The target is an archaeal GST N-terminal domain-containing protein.

Target sequence: MIILYRFLHCSYCDYVQEFMDEHAIIYEVVLVLKDKKPQEVLSTGGTVPVIKDNGKLISDSSKIIAYLRSNHLAKPA

Starting nanobody, numbered sequentially along the chain: QVQLQESGGGLVQPGGSLRLSCAASGSSFSRNFVGWYRQVPGKERELVATILDERSIYFADSARGRFTISRGNAKNTVYLQMNNLKPEDTAVYYCWSYDFRRGGTDTWGQGTQVTVSS

Predicted starting complex, target first:
Amino acid sequence: MIILYRFLHCSYCDYVQEFMDEHAIIYEVVLVLKDKKPQEVLSTGGTVPVIKDNGKLISDSSKIIAYLRSNHLAKPA
Amino acid sequence: QVQLQESGGGLVQPGGSLRLSCAASGSSFSRNFVGWYRQVPGKERELVATILDERSIYFADSARGRFTISRGNAKNTVYLQMNNLKPEDTAVYYCWSYDFRRGGTDTWGQGTQVTVSS
């Protein structure tokens, strides 16, 4: 289960969420307040978007997209 | 284009309850963030609660523990149950939807007055 940590009005967050919807990736959303960031956001540098996938945290929208392409799109090894 | 219509506002005594409803027409908001903002005259609108789905719900600190939010089954609706109302909850409440696709778009209802007064 993927969890997306995001601000409400955030274009990089929109891009990640739209990518997951387009590729039928199942996820939950945690809305983050700028003055009340959870540890998942703080431990990766304090910015959003952040995803959590089986305990693994990935930040930065470009790195997130690369991770999702490698791990959640159907490609043989 | 989605259009939003609120109902359920009114006058209530402190400690009372109200249930706000919002119906969408024109198009579905089933894949949007939907929820409620409120505005006291002379101040900016503030987010009260939003829901994407039953596992993705947010409340502002002022609402947490007193308000609940839900979507209507098979309907294009969102509800805000407000309990233990306080005078500081007095505001115009706006139904709101955010479509994060296509560059992000906010849509607003016309607002419904909630007044908490003895």

All structures and outcomes here come from computational predictions assessed at the interface, not from measurements.

## Step 1: Position 100

Changing the binder's phenylalanine 100 to aspartate, in CDR3, makes the modelled interaction much weaker. The ring lies against the target's helical residues Asp14, Gln17, Glu18 and Asp21, whereas the variant cannot be placed reliably. Aspartate probably gives up that broad contact while bringing a negative charge to an acidic patch. The starting sequence remains the working design.

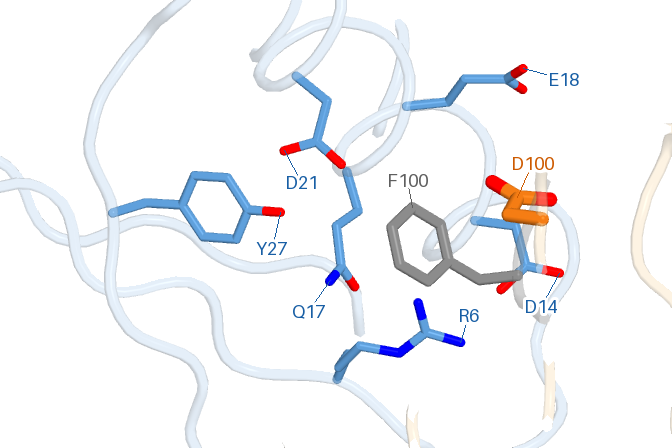
Phenylalanine 100 to aspartate, overlaid on the earlier pose, with the old side chain gray, the new one orange and target residues, including Asp14, Glu18 and Asp21, blue. Only one of the repeated predictions is pictured each time, with dashes for its possible hydrogen bonds; some don't hold up in repeat predictions, and the text doesn't count them.

## Step 2: Positions 33, 55 and 106

With phenylalanine 33 to lysine, arginine 55 to tyrosine and aspartate 106 to phenylalanine, the nanobody is predicted to bind far more weakly. In CDR1, Phe33 sits among target Arg6, Leu8, Gln17, Val29 and Leu31. Arg55 in CDR2 forms a salt bridge with target Glu28, and Asp106 in CDR3 hydrogen-bonds to target His9.

The variant has no dependable binding geometry and is dropped. Lysine in a largely hydrophobic patch could be costly, but so could losing either polar pairing.

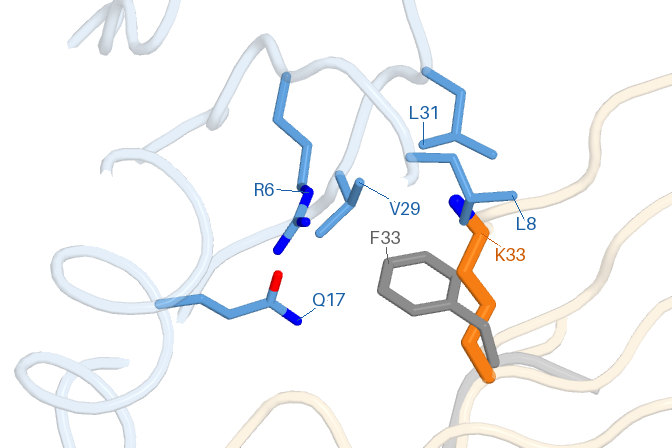
Phenylalanine 33 to lysine, overlaid on the earlier pose, among target Arg6, Leu8, Val29 and Leu31.

## Step 3: Positions 98 and 101

Two CDR3 replacements, tyrosine 98 to tryptophan and arginine 101 to glutamine, give a much poorer predicted binder. Tyr98 contacts target His9 and hydrogen-bonds to target Asp14, while Arg101 rests against target Glu18. No convincing complex emerges for the variant. The bulkier ring, the missing hydroxyl or the loss of positive charge near the acidic helix might each contribute, and neither replacement is kept.

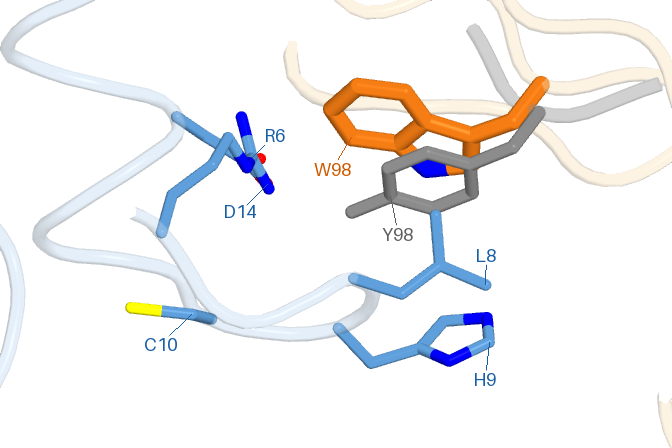
Tyrosine 98 to tryptophan, superimposed on the earlier pose, near target Leu8, His9 and Asp14.

## Step 4: Position 58

In CDR2, tyrosine 58 to leucine makes the modelled interaction stronger. Both side chains contact target Leu31 and Leu33, so the smaller aliphatic group may simply fit these leucines more comfortably in this setting. Elsewhere, binder Thr50 reaches target Leu8 and binder Arg102 gains a backbone hydrogen bond with target Glu18, while binder Phe33 leaves target Gln17. Leu58 enters the working design.

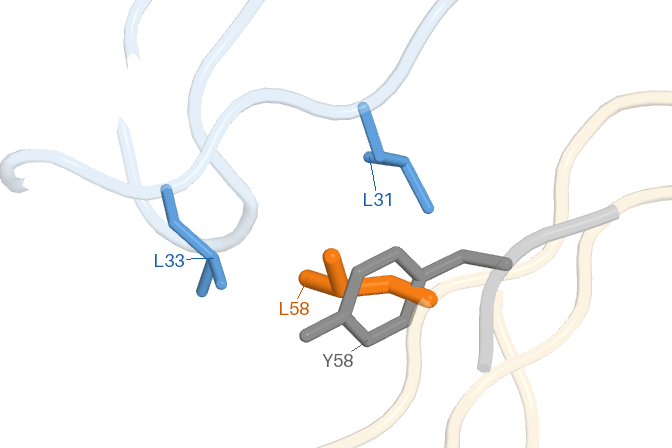
Tyrosine 58 to leucine beside target Leu31 and Leu33.

## Step 5: Position 56

Nearby in CDR2, serine 56 to leucine yields a poorer predicted binder. Serine sits against target Val29 and hydrogen-bonds to its backbone. Leucine's side chain cannot make that bond and contacts target Leu31 instead. Binder Asp106 gains contact with target His9, but binder Thr50 loses target Leu8. The hydrogen bond to the strand seems worth more than added hydrophobic bulk, and Ser56 stays.

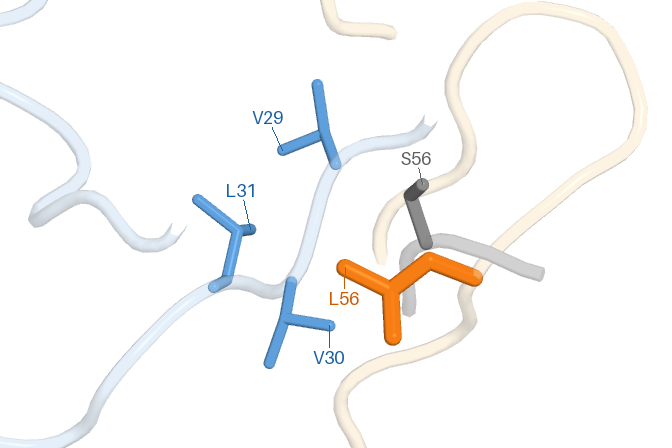
Serine 56 to leucine alongside target Val29, Val30 and Leu31.

## Step 6: Positions 57, 99 and 100

Combining isoleucine 57 to arginine in CDR2 with aspartate 99 to threonine and phenylalanine 100 to tyrosine in CDR3 weakens the modelled interaction. Positions 57 and 99 have no consistent target contact before or after. Tyr100 keeps the ring against target Asp14 and Gln17 and trades contact with Glu18 for a hydrogen bond to Asp21. Binder Arg102 also loses its backbone bond with target Glu18. The contacts do not show which replacement is responsible, and all three are discarded.

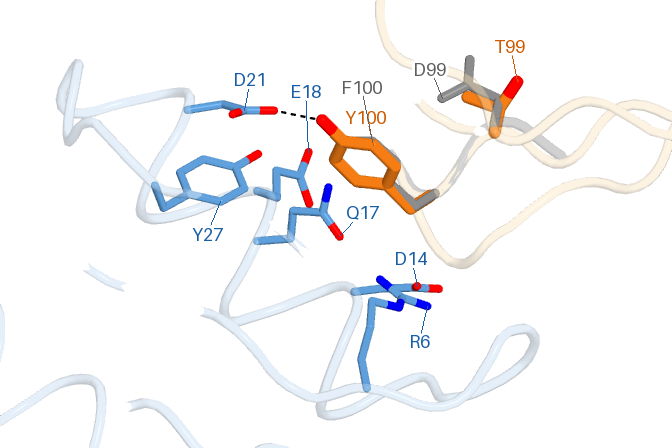
Phenylalanine 100 to tyrosine and aspartate 99 to threonine, with target Asp14, Gln17, Glu18 and Asp21.

## Step 7: Position 100

The nanobody is predicted to bind much more weakly after changing phenylalanine 100 to glycine. Where the ring covers target Asp14, Gln17 and Glu18, glycine only grazes Asp14, and the backbone bond between binder Arg102 and target Glu18 disappears. This helix face appears to need a substantial side chain, and glycine may also loosen the loop. The working design is unchanged.

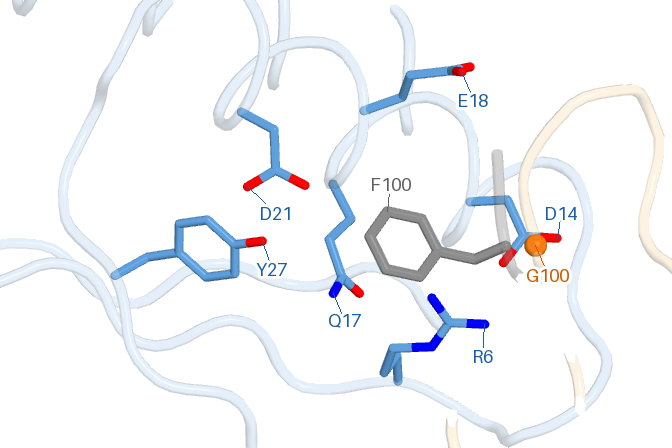
Phenylalanine 100 to glycine opposite target Asp14, Gln17 and Glu18.

## Step 8: Position 98

Tyrosine 98 to phenylalanine makes the nanobody a far poorer predicted binder. The ring still meets target His9, but both the contact and the hydrogen bond with target Asp14 are gone. Since only a hydroxyl is removed, this is good evidence that its bond to the carboxylate matters. Tyr98 is retained.

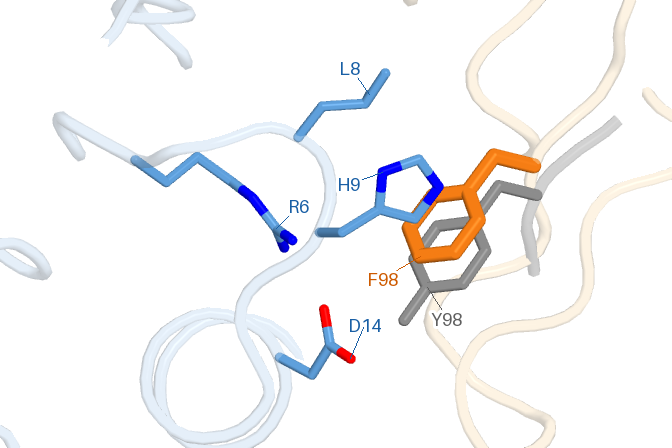
Tyrosine 98 to phenylalanine near target His9 and Asp14.

## Step 9: Positions 53 and 100

With aspartate 53 to asparagine in CDR2 and phenylalanine 100 to tyrosine, the nanobody is predicted to bind more tightly. Tyr100 again lies against target Asp14, Gln17 and Asp21, hydrogen-bonding to the last, and binder Asp106 gains contact with target His9. Neither residue at 53 touches the target consistently, though removing a negative charge may help against an acidic surface.

Tyr100 makes the same bond in step 6, with different partners and the opposite outcome, so that bond alone cannot take the credit. Both replacements join Leu58 in the working design.

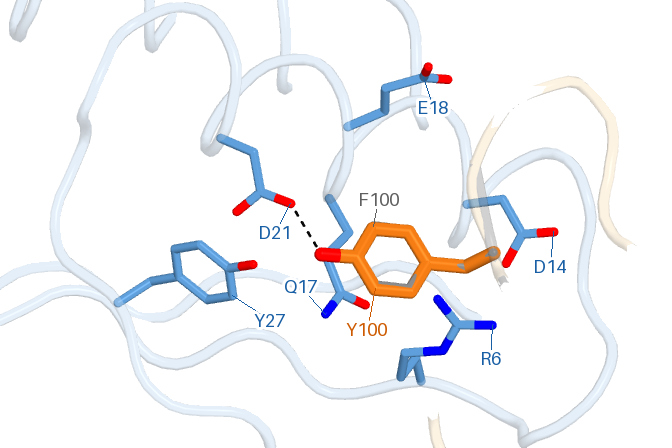
Phenylalanine 100 to tyrosine with target Asp14, Gln17, Glu18 and Asp21.

## Step 10: Positions 54, 100 and 104

Glutamate 54 to tyrosine, tyrosine 100 to arginine and glycine 104 to serine together make the modelled interaction weaker. Tyr54 gives a previously unengaged CDR2 position a contact with target Tyr27 and a hydrogen bond to its backbone. In CDR3, Ser104 hydrogen-bonds to target Asp14, which glycine only brushes. Arg100 exchanges tyrosine's hydrogen bond for salt bridges with target Glu18 and Asp21, but comes close to the target's positive Arg6.

Binder Arg31 also pairs with target Glu18, and binder Phe33 and Leu52 engage target Gln17. Meanwhile Phe33 loses target Val29 and Leu31, and binder Leu58 loses target Leu33. Repulsion and lost hydrophobic contact may outweigh the polar gains here. The set is not kept.

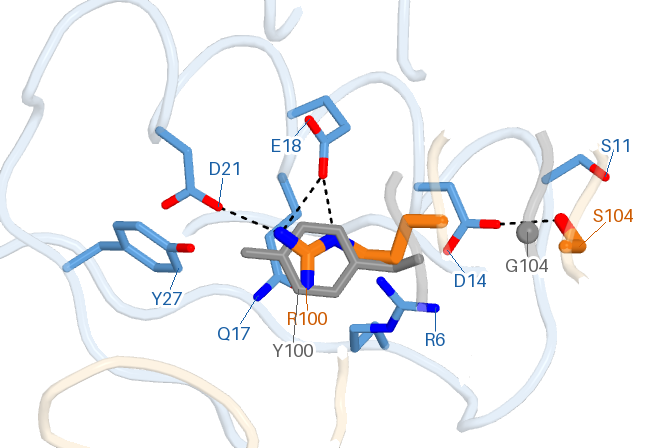
Tyrosine 100 to arginine and glycine 104 to serine, with target Arg6, Asp14, Glu18 and Asp21.

## Step 11: Position 98

Changing the binder's tyrosine 98 to isoleucine leaves the modelled interaction far weaker. Like phenylalanine, isoleucine keeps target His9 and loses target Asp14. Hydrophobic contact with the histidine is apparently not enough, whether aromatic or branched, and Tyr98 stays.

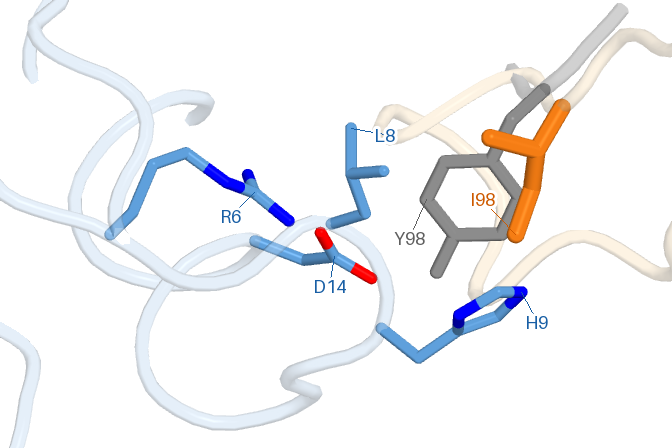
Tyrosine 98 to isoleucine beside target His9 and Asp14.

## Step 12: Position 100

On its own, tyrosine 100 to arginine gives a poorer predicted binder. Arginine preserves contact with target Asp14 and Gln17 and forms salt bridges with Glu18 and Asp21, again close to target Arg6. Exposed salt bridges compete with water, and in this background they may not repay the lost ring and the nearby like charge. The working design keeps Tyr100.

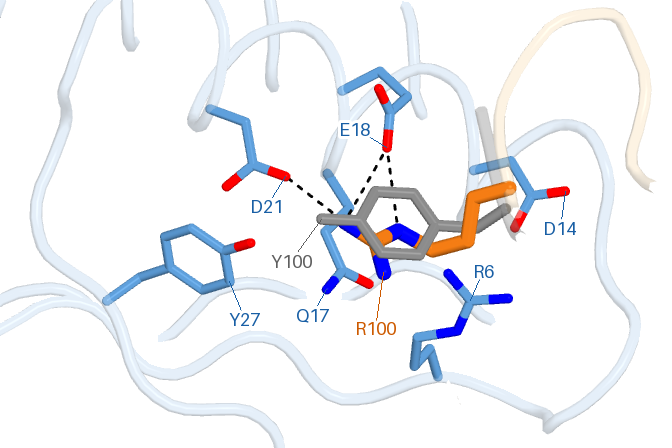
Tyrosine 100 to arginine among target Arg6, Asp14, Glu18 and Asp21.

## Step 13: Positions 56, 96 and 98

After serine 56 to phenylalanine, tryptophan 96 to tyrosine and tyrosine 98 to glutamine, the nanobody is predicted to bind much more weakly. These replacements put at risk Ser56's bond to the target's Val29 backbone, the contact of CDR3's Trp96 with target Leu8, and Tyr98's hold on target His9 and Asp14. The variant's placement is too uncertain to read, and it is dropped. Earlier results make positions 56 and 98 plausible causes, while the effect at 96 is unresolved.

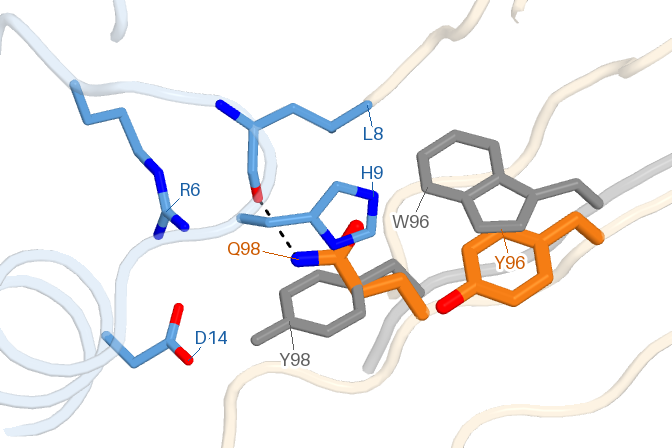
Tyrosine 98 to glutamine and tryptophan 96 to tyrosine, with target Leu8, His9 and Asp14.

## Step 14: Position 58

Reverting the binder's leucine 58 to tyrosine weakens the modelled interaction. Either residue meets target Leu31 and Leu33, and binder Tyr100 even gains contact with target Glu18, so the contacts do not explain the decline. The result does agree with step 4, and Leu58 remains.

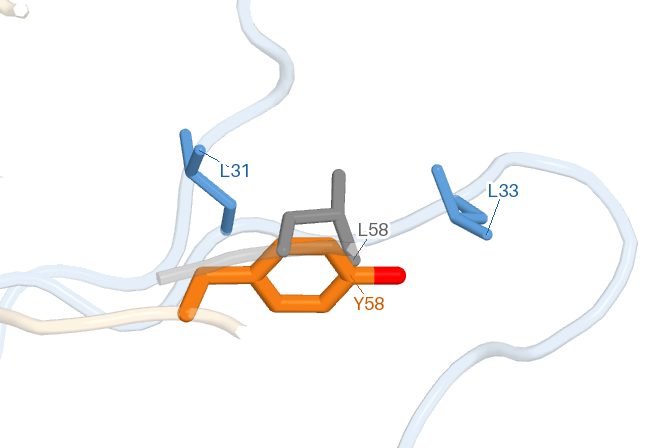
Leucine 58 to tyrosine next to target Leu31 and Leu33.

## Step 15: Positions 58, 100 and 105

Leucine 58 to tyrosine, tyrosine 100 to arginine and threonine 105 to proline together produce a better predicted binder. Tyr58 keeps target Leu31 but not Leu33. Arg100 replaces tyrosine's hydrogen bond with salt bridges to target Glu18 and Asp21, still near target Arg6. Position 105, in CDR3, makes no lasting target contact as either residue.

Elsewhere, binder Arg31 forms a salt bridge with target Glu18, and target Gln17 gains a contact from binder Phe33 and a backbone hydrogen bond with binder Leu52. Phe33 leaves target Val29 and Leu31, and binder Arg55 loses its salt bridge with target Glu28.

Tyr58 and Arg100 each fare worse alone in this same background, so the gain depends on the combination. Proline may restrain CDR3 in a shape that suits the others, but it is not tested alone. Much the same new contacts appear in step 10, so they are not a sufficient explanation either. All three replacements are carried forward.

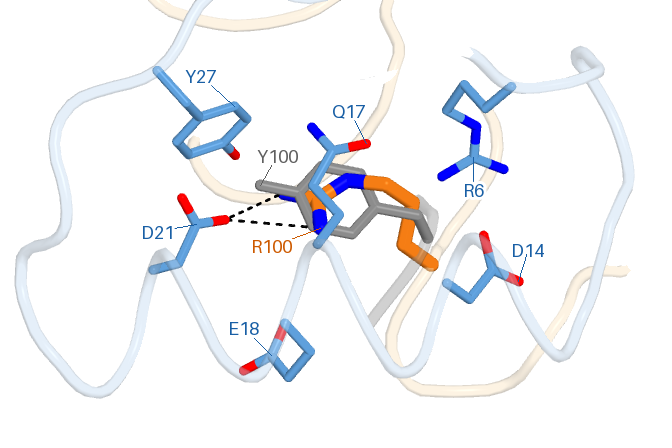
Tyrosine 100 to arginine facing target Arg6, Gln17, Glu18 and Asp21.

## Step 16: Positions 53, 99 and 100

With asparagine 53 to serine, aspartate 99 to arginine and arginine 100 to threonine, the modelled interaction gets much weaker. In the working design, Asn53 now contacts target Tyr27 and Val29 and hydrogen-bonds to the Tyr27 backbone; serine loses all of this. Arg99 only skims target Asp14. Thr100 forfeits the salt bridges and scarcely reaches target Arg6, Asp14 and Gln17.

The contacts just gained by binder Arg31, Phe33 and Leu52 vanish, although Arg55 recovers its bridge to target Glu28 and Tyr58 reaches target Leu33. Shorter side chains at 53 and 100 are plausible causes, but their effects cannot be separated. The variant is set aside.

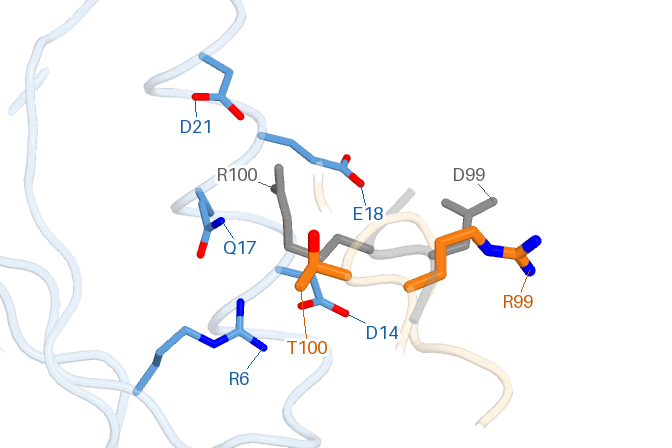
Arginine 100 to threonine and aspartate 99 to arginine, with target Arg6, Asp14, Gln17, Glu18 and Asp21.

## The final design

The best design overall comes from step 15: QVQLQESGGGLVQPGGSLRLSCAASGSSFSRNFVGWYRQVPGKERELVATILNERSIYFADSARGRFTISRGNAKNTVYLQMNNLKPEDTAVYYCWSYDRRRGGPDTWGQGTQVTVSS

It is predicted to bind far more tightly than the starting nanobody, with a confidently modelled interface. Its net replacements are aspartate 53 to asparagine, phenylalanine 100 to arginine and threonine 105 to proline.

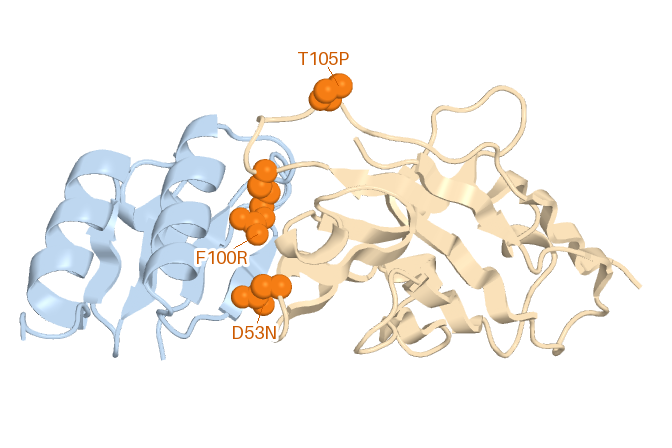
The final complex, with the target pale blue, the binder pale orange and side chains that differ from the start as orange spheres.

## What this target wants from a binder

The predictions most clearly favor tyrosine at binder position 98, with its ring against target His9 and its hydroxyl bonded to target Asp14. At 100 they favor a large side chain spanning the acidic helix: an aromatic ring, or arginine when accompanied by Tyr58 and Pro105.

Along the target's strand, they favor small, polar Ser56 bonded to the backbone of target Val29, with binder Asn53 making a similar bond to target Tyr27 in the final model. Position 58 supplies hydrophobic contact with target Leu31. Leucine is preferred there in single replacements, although tyrosine serves in the best combination. Binder Phe33 and Trp96 cover target Leu8, Asp106 bonds to target His9, and Arg31 and Asp61 pair with target Glu18 and Lys36, respectively, though none is tested individually.

The predictions argue against a short or acidic residue at 100, loss of the hydroxyl at 98 and hydrophobic bulk at 56. They also favor judging replacements in context, since an added hydrogen bond or salt bridge does not by itself make a better predicted binder.